Student: Which surface does this nanobody cover on its target, a DUF977 family protein from Escherichia coli?

The target is MGAIYTEEQRERLQRHIVDLVRKNGRMTMPQLASTTYASHDSIRRYLKMLVSQGEVYVVSGKGVFLSEGVYREWLASSARKARVIRKTSTKNRVKPEHNRNRLI

The starting nanobody is QVQLVESGGGLVQAGGSLRLSCTASGRTSDIYGIAWFRQAPGKERDRVSAIILEIDVTWYHDSVKGRFTISRDNAKNTVYLQMNSLKPEDTAVYYCAAADPSNLGEPNPYAYWGQGTQVTVSS

Co-folded model of the target and the binder:
Amino acid sequence: MGAIYTEEQRERLQRHIVDLVRKNGRMTMPQLASTTYASHDSIRRYLKMLVSQGEVYVVSGKGVFLSEGVYREWLASSARKARVIRKTSTKNRVKPEHNRNRLI
Amino acid sequence: QVQLVESGGGLVQAGGSLRLSCTASGRTSDIYGIAWFRQAPGKERDRVSAIILEIDVTWYHDSVKGRFTISRDNAKNTVYLQMNSLKPEDTAVYYCAAADPSNLGEPNPYAYWGQGTQVTVSS
């Protein structure tokens, strides 16, 4: 359930998506939807346009990045974090999850 | 830190109008966006409308679309919710909340909340 946007507002949203990805390094589909107030369908449409323009790099199941190079750096960093987590979890097993209260 | 103060609530007959105000003070340059939430007794708090301040992109829940309008006055650090054609179903405590840019991407990006203002719509 979203608003109907003018063409100018859609262009501002697309540029804003690029800025969000730049600032955070990686954004997922749920994160983009929650921060821009756009529906998942709208985000998918915007991302298709942005990919065609060379503005972002989308990896299914992984997220949205500014480029393949940024994706590869993220992937390498994620592998290092996974090794640390497995090593810590094996040594000092405690509560494995975070509890969060969600507000709309 | 940011403080938010709502005003403009009250009792109104169905079909009437109210305008809510949310005035921000403190480090207001640290606000990504403002949203209005409402919570009726026994119900969860629901987002009603929102605005991204940098780009003036607005959002409305389907239940209020066409009746409610969010707007802002940058000079007064104030966001408004104009509520027209009010229905008894709109009765709730209305809250404004501000999203901190550092919380974007979190499940709950709203770091700052007002204390709420009661809106009661009689039939």

Tutor: It covers the target's helical residues R12, H16, Q31, T35 and T36, along with Y5 and Y37 in loops. Numbering is sequential along each chain, without an antibody scheme. All structures and binding effects here come from computation, not experiment. Each variant mutates the best nanobody so far, called the parent, and is compared with it.

Student: What does W59R in CDR2 do?

Tutor: It is expected to hurt. The parent's W59 rests against the target's Y37, and with arginine the complex cannot be modelled reliably. A flexible, charged side chain is probably a poor substitute for an aromatic face here.

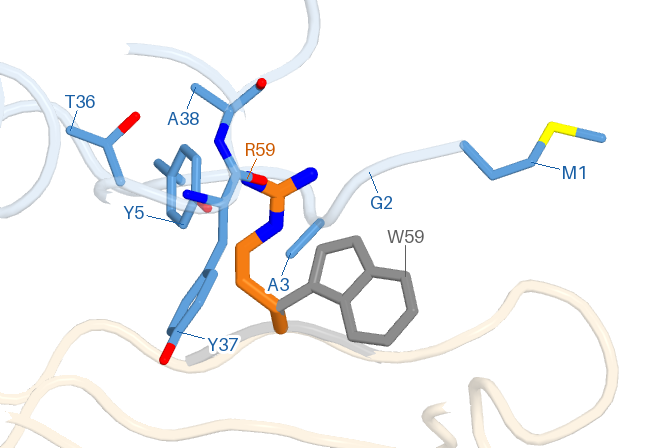
W59R is overlaid on the parent's pose near the target's Y5, T36 and Y37, with the old side chain gray, the new one orange and target residues blue. Here and below, any dashes link polar atoms that lie close in one sampled model; the text counts only contacts that most of the models share.

Student: And I51L in CDR2 together with Y110R in CDR3?

Tutor: That variant ranks far lower. Both original residues only graze the target's Y37, and the variant's placement is uncertain. Either mutation could disturb the loops around that tyrosine, but their effects cannot be separated.

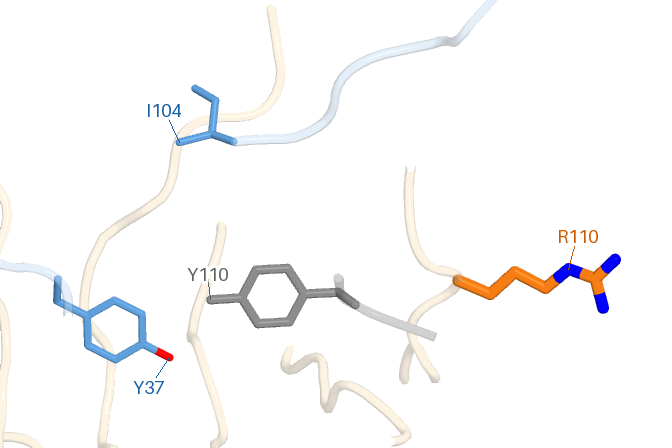
Y110R is overlaid on the parent's pose beside the target's Y37 and I104.

Student: How does D56N in CDR2 fare?

Tutor: Computed binding is essentially unchanged. Aspartate brushes the target's Q9, and asparagine brushes Q9 and R12. The negative charge seems dispensable at this peripheral position, and the parent stays.

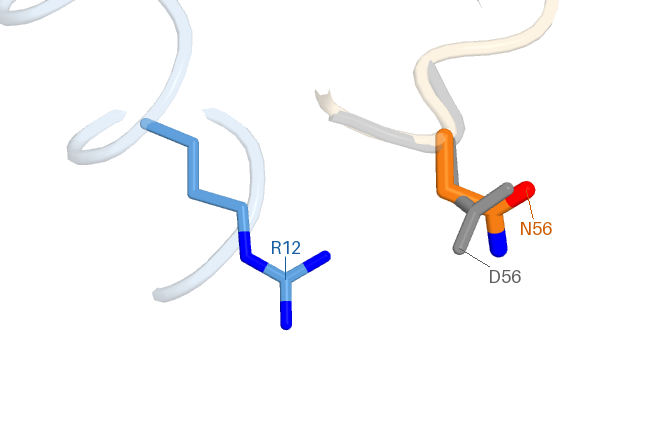
D56N is shown with the target's R12.

Student: What about G105L in CDR3?

Tutor: Computed binding goes up sharply. Glycine offers only a backbone hydrogen bond to the target's Q31, whereas leucine lies against N24, M27 and Q31. Covering methionine and the carbon portions of its polar neighbors probably outweighs the lost bond. This variant becomes the parent.

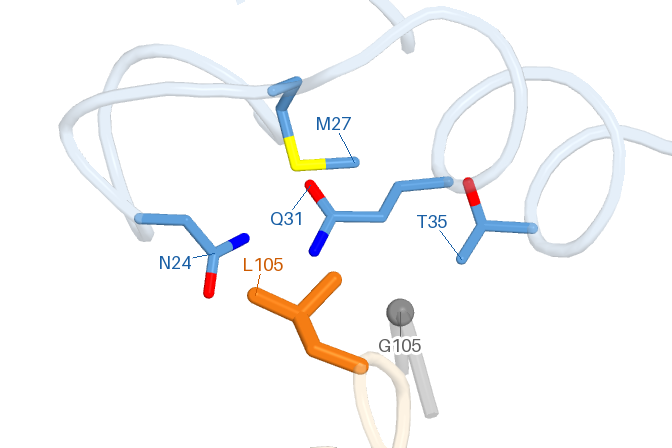
G105L is shown with the target's N24, M27, Q31 and T35.

Student: What happens with I55S in CDR2?

Tutor: The predicted effect is strongly negative. I55 sits against the target's R12, L13 and H16, and with serine no dependable binding arrangement emerges. Serine is likely too small and polar to cover the leucine and the arginine's hydrocarbon stem.

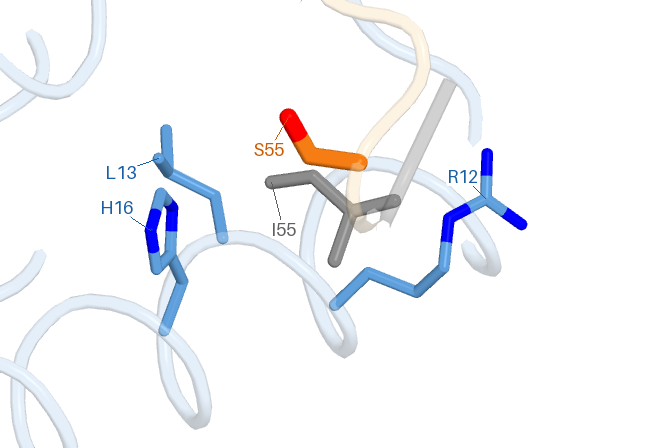
I55S is shown with the target's R12, L13 and H16.

Student: Suppose Y32N in CDR1 comes with I52Y in CDR2?

Tutor: The pair is expected to hurt badly. The nanobody's Y32 leans on the target's H16 and hydrogen-bonds to both H16 and the T35 backbone, while its I52 nestles against T36 and Y37. The variant's position is unresolved. Asparagine may fall short, tyrosine may crowd the interface, or both.

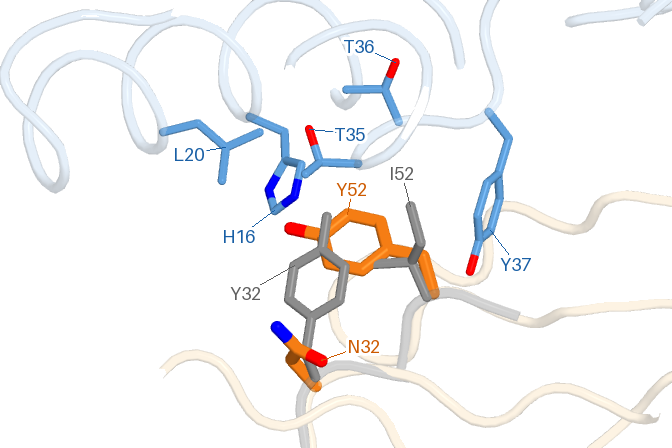
I52Y and Y32N are overlaid on the parent's pose among the target's H16, L20, T35, T36 and Y37.

Student: And G33S in CDR1 with A99V in CDR3?

Tutor: This variant ranks higher. Neither original residue touches the target consistently. Now S33 meets the target's Y37 and hydrogen-bonds to it, while V99 skims it. The nanobody's Y110 also gains a hydrogen bond to Y37, and its Y32 settles against T35. A closer fit around Y37 is a plausible reason, though neither mutation can take sole credit. Both carry forward.

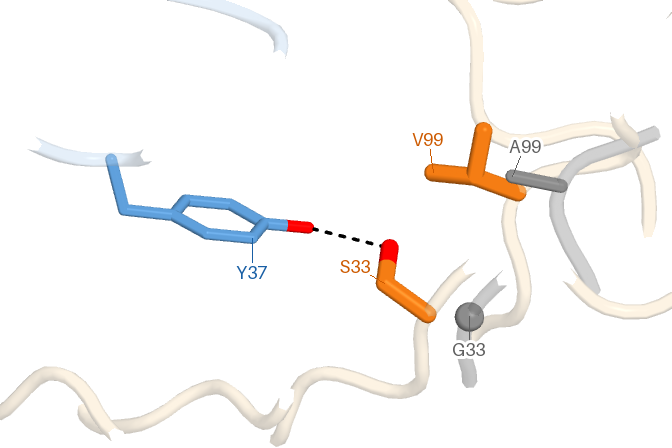
G33S and A99V are shown around the target's Y37.

Student: Does S102G in CDR3 matter?

Tutor: The predicted effect is neutral. Neither serine nor glycine has lasting contact with the target, so there is apparently little to gain or lose. S102 stays.

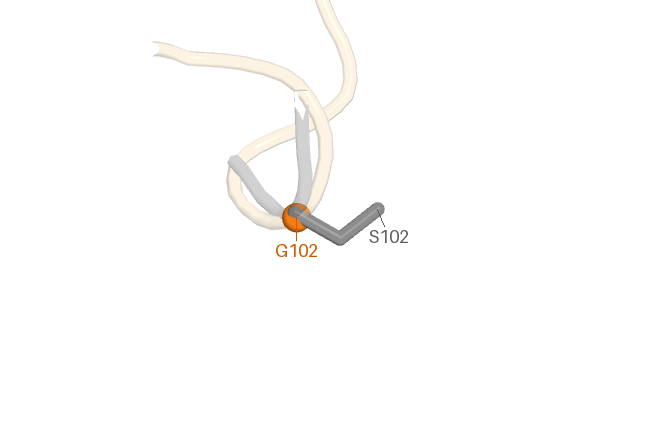
S102G is shown with no target residue close enough to draw.

Student: What comes of T58A in CDR2?

Tutor: It is expected to help, and it joins the parent. Both residues merely graze the target's Y5, so direct contacts do not explain the gain. Nearby, the nanobody's I52 gains contact with H16 and its I55 with R12, although its E54 comes near the target's similarly charged D19. The loop may be settling differently.

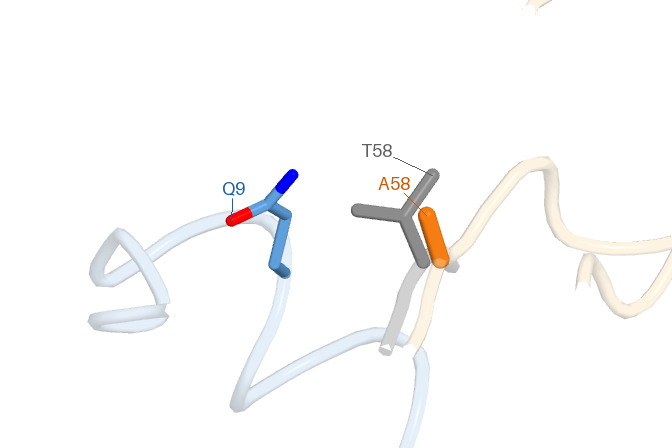
T58A is shown with the target's Q9.

Student: How about L105S?

Tutor: Computed binding goes down. Leucine's contacts with the target's N24, M27 and Q31 shrink to a faint touch on Q31. This supports the idea that nonpolar bulk is useful here.

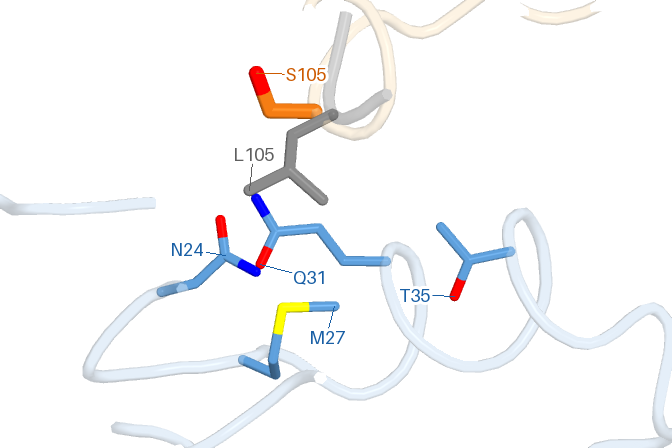
L105S is shown with the target's N24, M27, Q31 and T35.

Student: What does I52A do?

Tutor: It ranks much lower. Isoleucine spans the target's H16, T36 and Y37, but alanine reaches only Y37. The nanobody's I55 and V57 pick up contacts with T36 and Y37 respectively, yet its R47 and Y110 lose their hold on Y37, and V57 leaves Q9. Neighbors apparently cannot make up for the missing bulk.

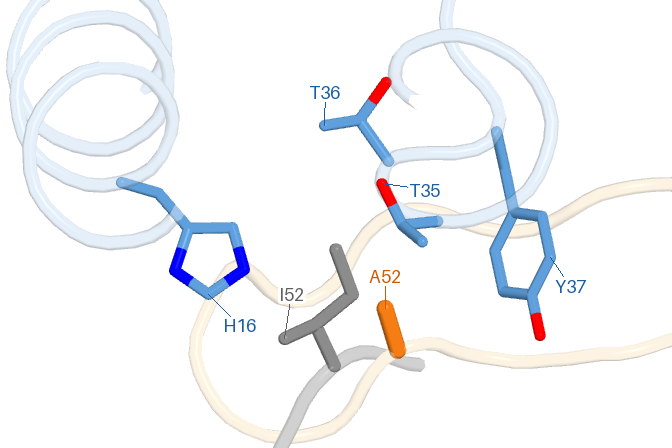
I52A is shown with the target's H16, T35, T36 and Y37.

Student: And S33Y?

Tutor: The predicted effect is large and negative. Serine's contact and hydrogen bond with the target's Y37 disappear, and the nanobody shifts. The new tyrosine lies against H16 and T35, hydrogen-bonding to H16 and the T35 backbone, while the nanobody's Y32 loses those same bonds and its contact with H16. The ring seems too large for serine's place and displaces its neighbor instead.

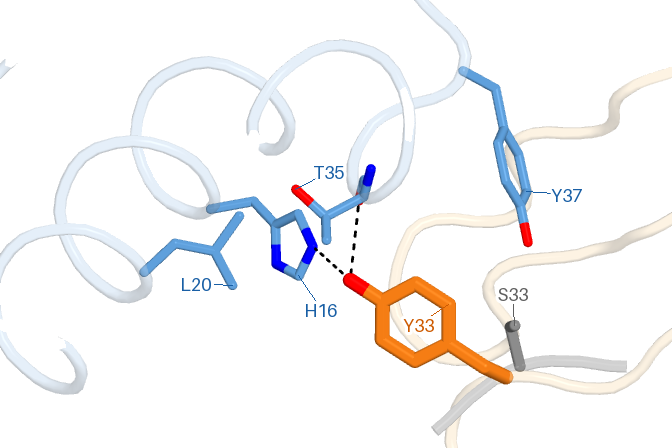
S33Y is shown with the target's H16, L20, T35 and Y37.

Student: What about W59Y?

Tutor: It ranks about level with the parent, which keeps W59. Tyrosine still rests on the target's Y37 but lacks the hydrogen bond that tryptophan makes to its backbone in this parent. The nanobody's V57 leaves Q9, and its E54 moves away from D19. Together with the arginine result, this suggests that an aromatic face matters more than that bond.

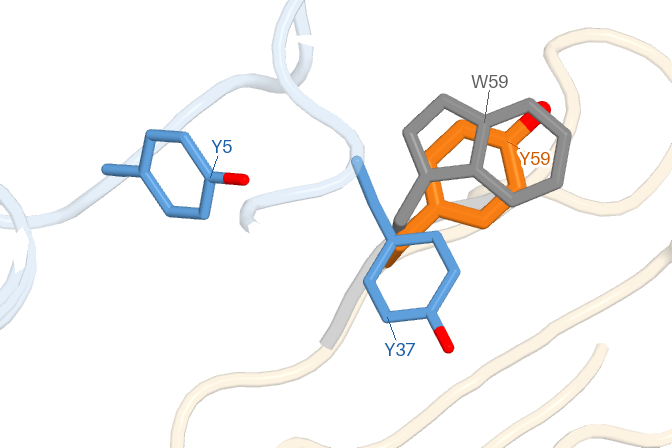
W59Y is shown with the target's Y5 and Y37.

Student: What if S33G and L105G are combined?

Tutor: Computed binding drops steeply. Position 33 loses its hold on the target's Y37, and position 105 trades its contacts with N24, M27 and Q31 for light touches on Q31 and T35. The nanobody's I55 and V57 also leave R12 and Q9. The loss fits the earlier results at 105, but the share due to S33G is unknown.

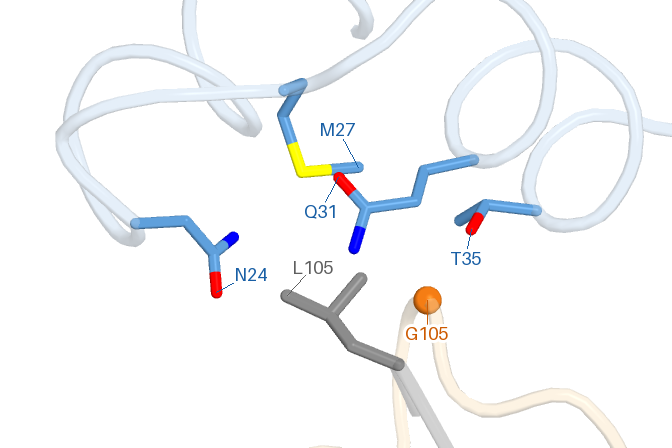
L105G is shown with the target's N24, M27, Q31 and T35.

Student: How does S33W compare?

Tutor: It is expected to hurt greatly. Serine fits against the target's Y37 and hydrogen-bonds to it, whereas tryptophan leaves no trustworthy model of the complex. As with tyrosine, lack of room is the likely cause.

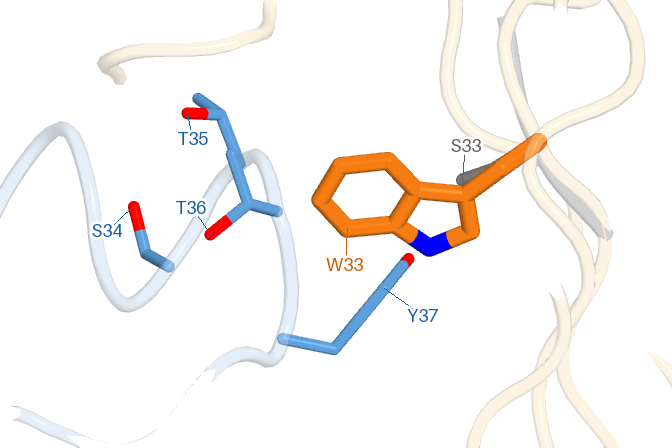
S33W is overlaid on the parent's pose near the target's S34, T35, T36 and Y37.

Student: And L104D in CDR3?

Tutor: That ranks far below the parent. Leucine lies against the target's T35, while aspartate gives this up for a salt bridge with K23. The nanobody's V57 also leaves Q9, and its E54 moves away from D19. Aspartate is costly to strip of water, and the charge pair probably repays neither that cost nor the lost nonpolar contact.

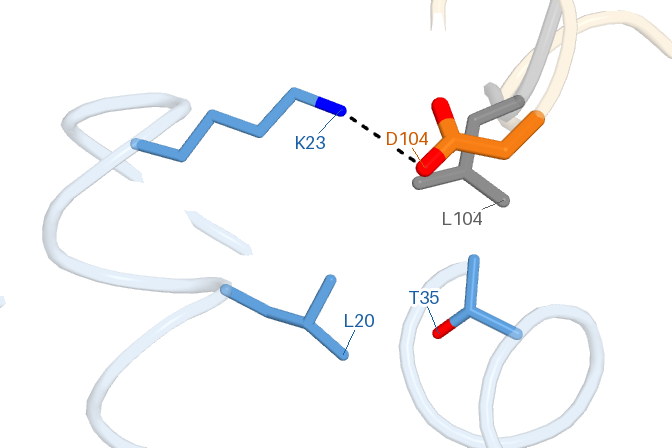
L104D is shown with the target's L20, K23 and T35.

Student: Which design is best overall?

Tutor: The one carrying G33S, T58A, A99V and G105L. It ranks far higher than the start, and its interface is predicted with confidence.

Its sequence is QVQLVESGGGLVQAGGSLRLSCTASGRTSDIYSIAWFRQAPGKERDRVSAIILEIDVAWYHDSVKGRFTISRDNAKNTVYLQMNSLKPEDTAVYYCAAVDPSNLLEPNPYAYWGQGTQVTVSS

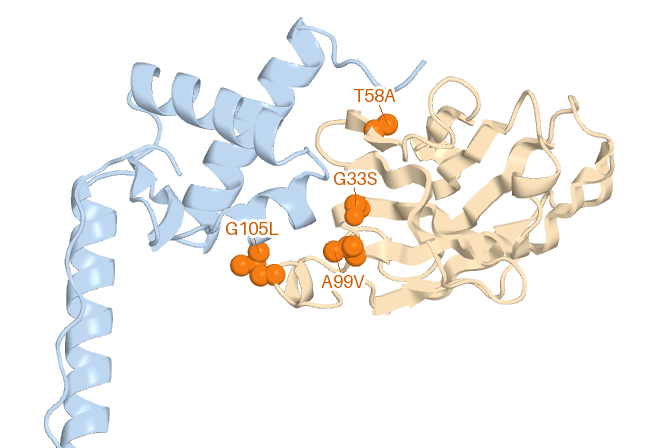
The whole final complex shows the target in pale blue, the nanobody in pale orange and side chains that differ from the start as orange spheres.

Student: So what does this target want from a binder?

Tutor: The predictions favor a close fit around the target's Y37, with an aromatic residue at nanobody position 59, isoleucine at 52 and a small residue at 33, where serine can hydrogen-bond. They favor nonpolar bulk at 55 against the target's R12, L13 and H16, at 104 against T35, and at 105 against N24, M27 and Q31. The nanobody's Y32 and Y110 supply hydrogen bonds in the model, though neither is mutated alone. Alanine is preferred to threonine at 58 for unclear reasons, while 56 and 102 tolerate the substitutions tried.

They disfavor large rings at 33, small side chains at 52, 55 or 105, and trading the nonpolar contact at 59 or 104 for a charge, even when a salt bridge forms.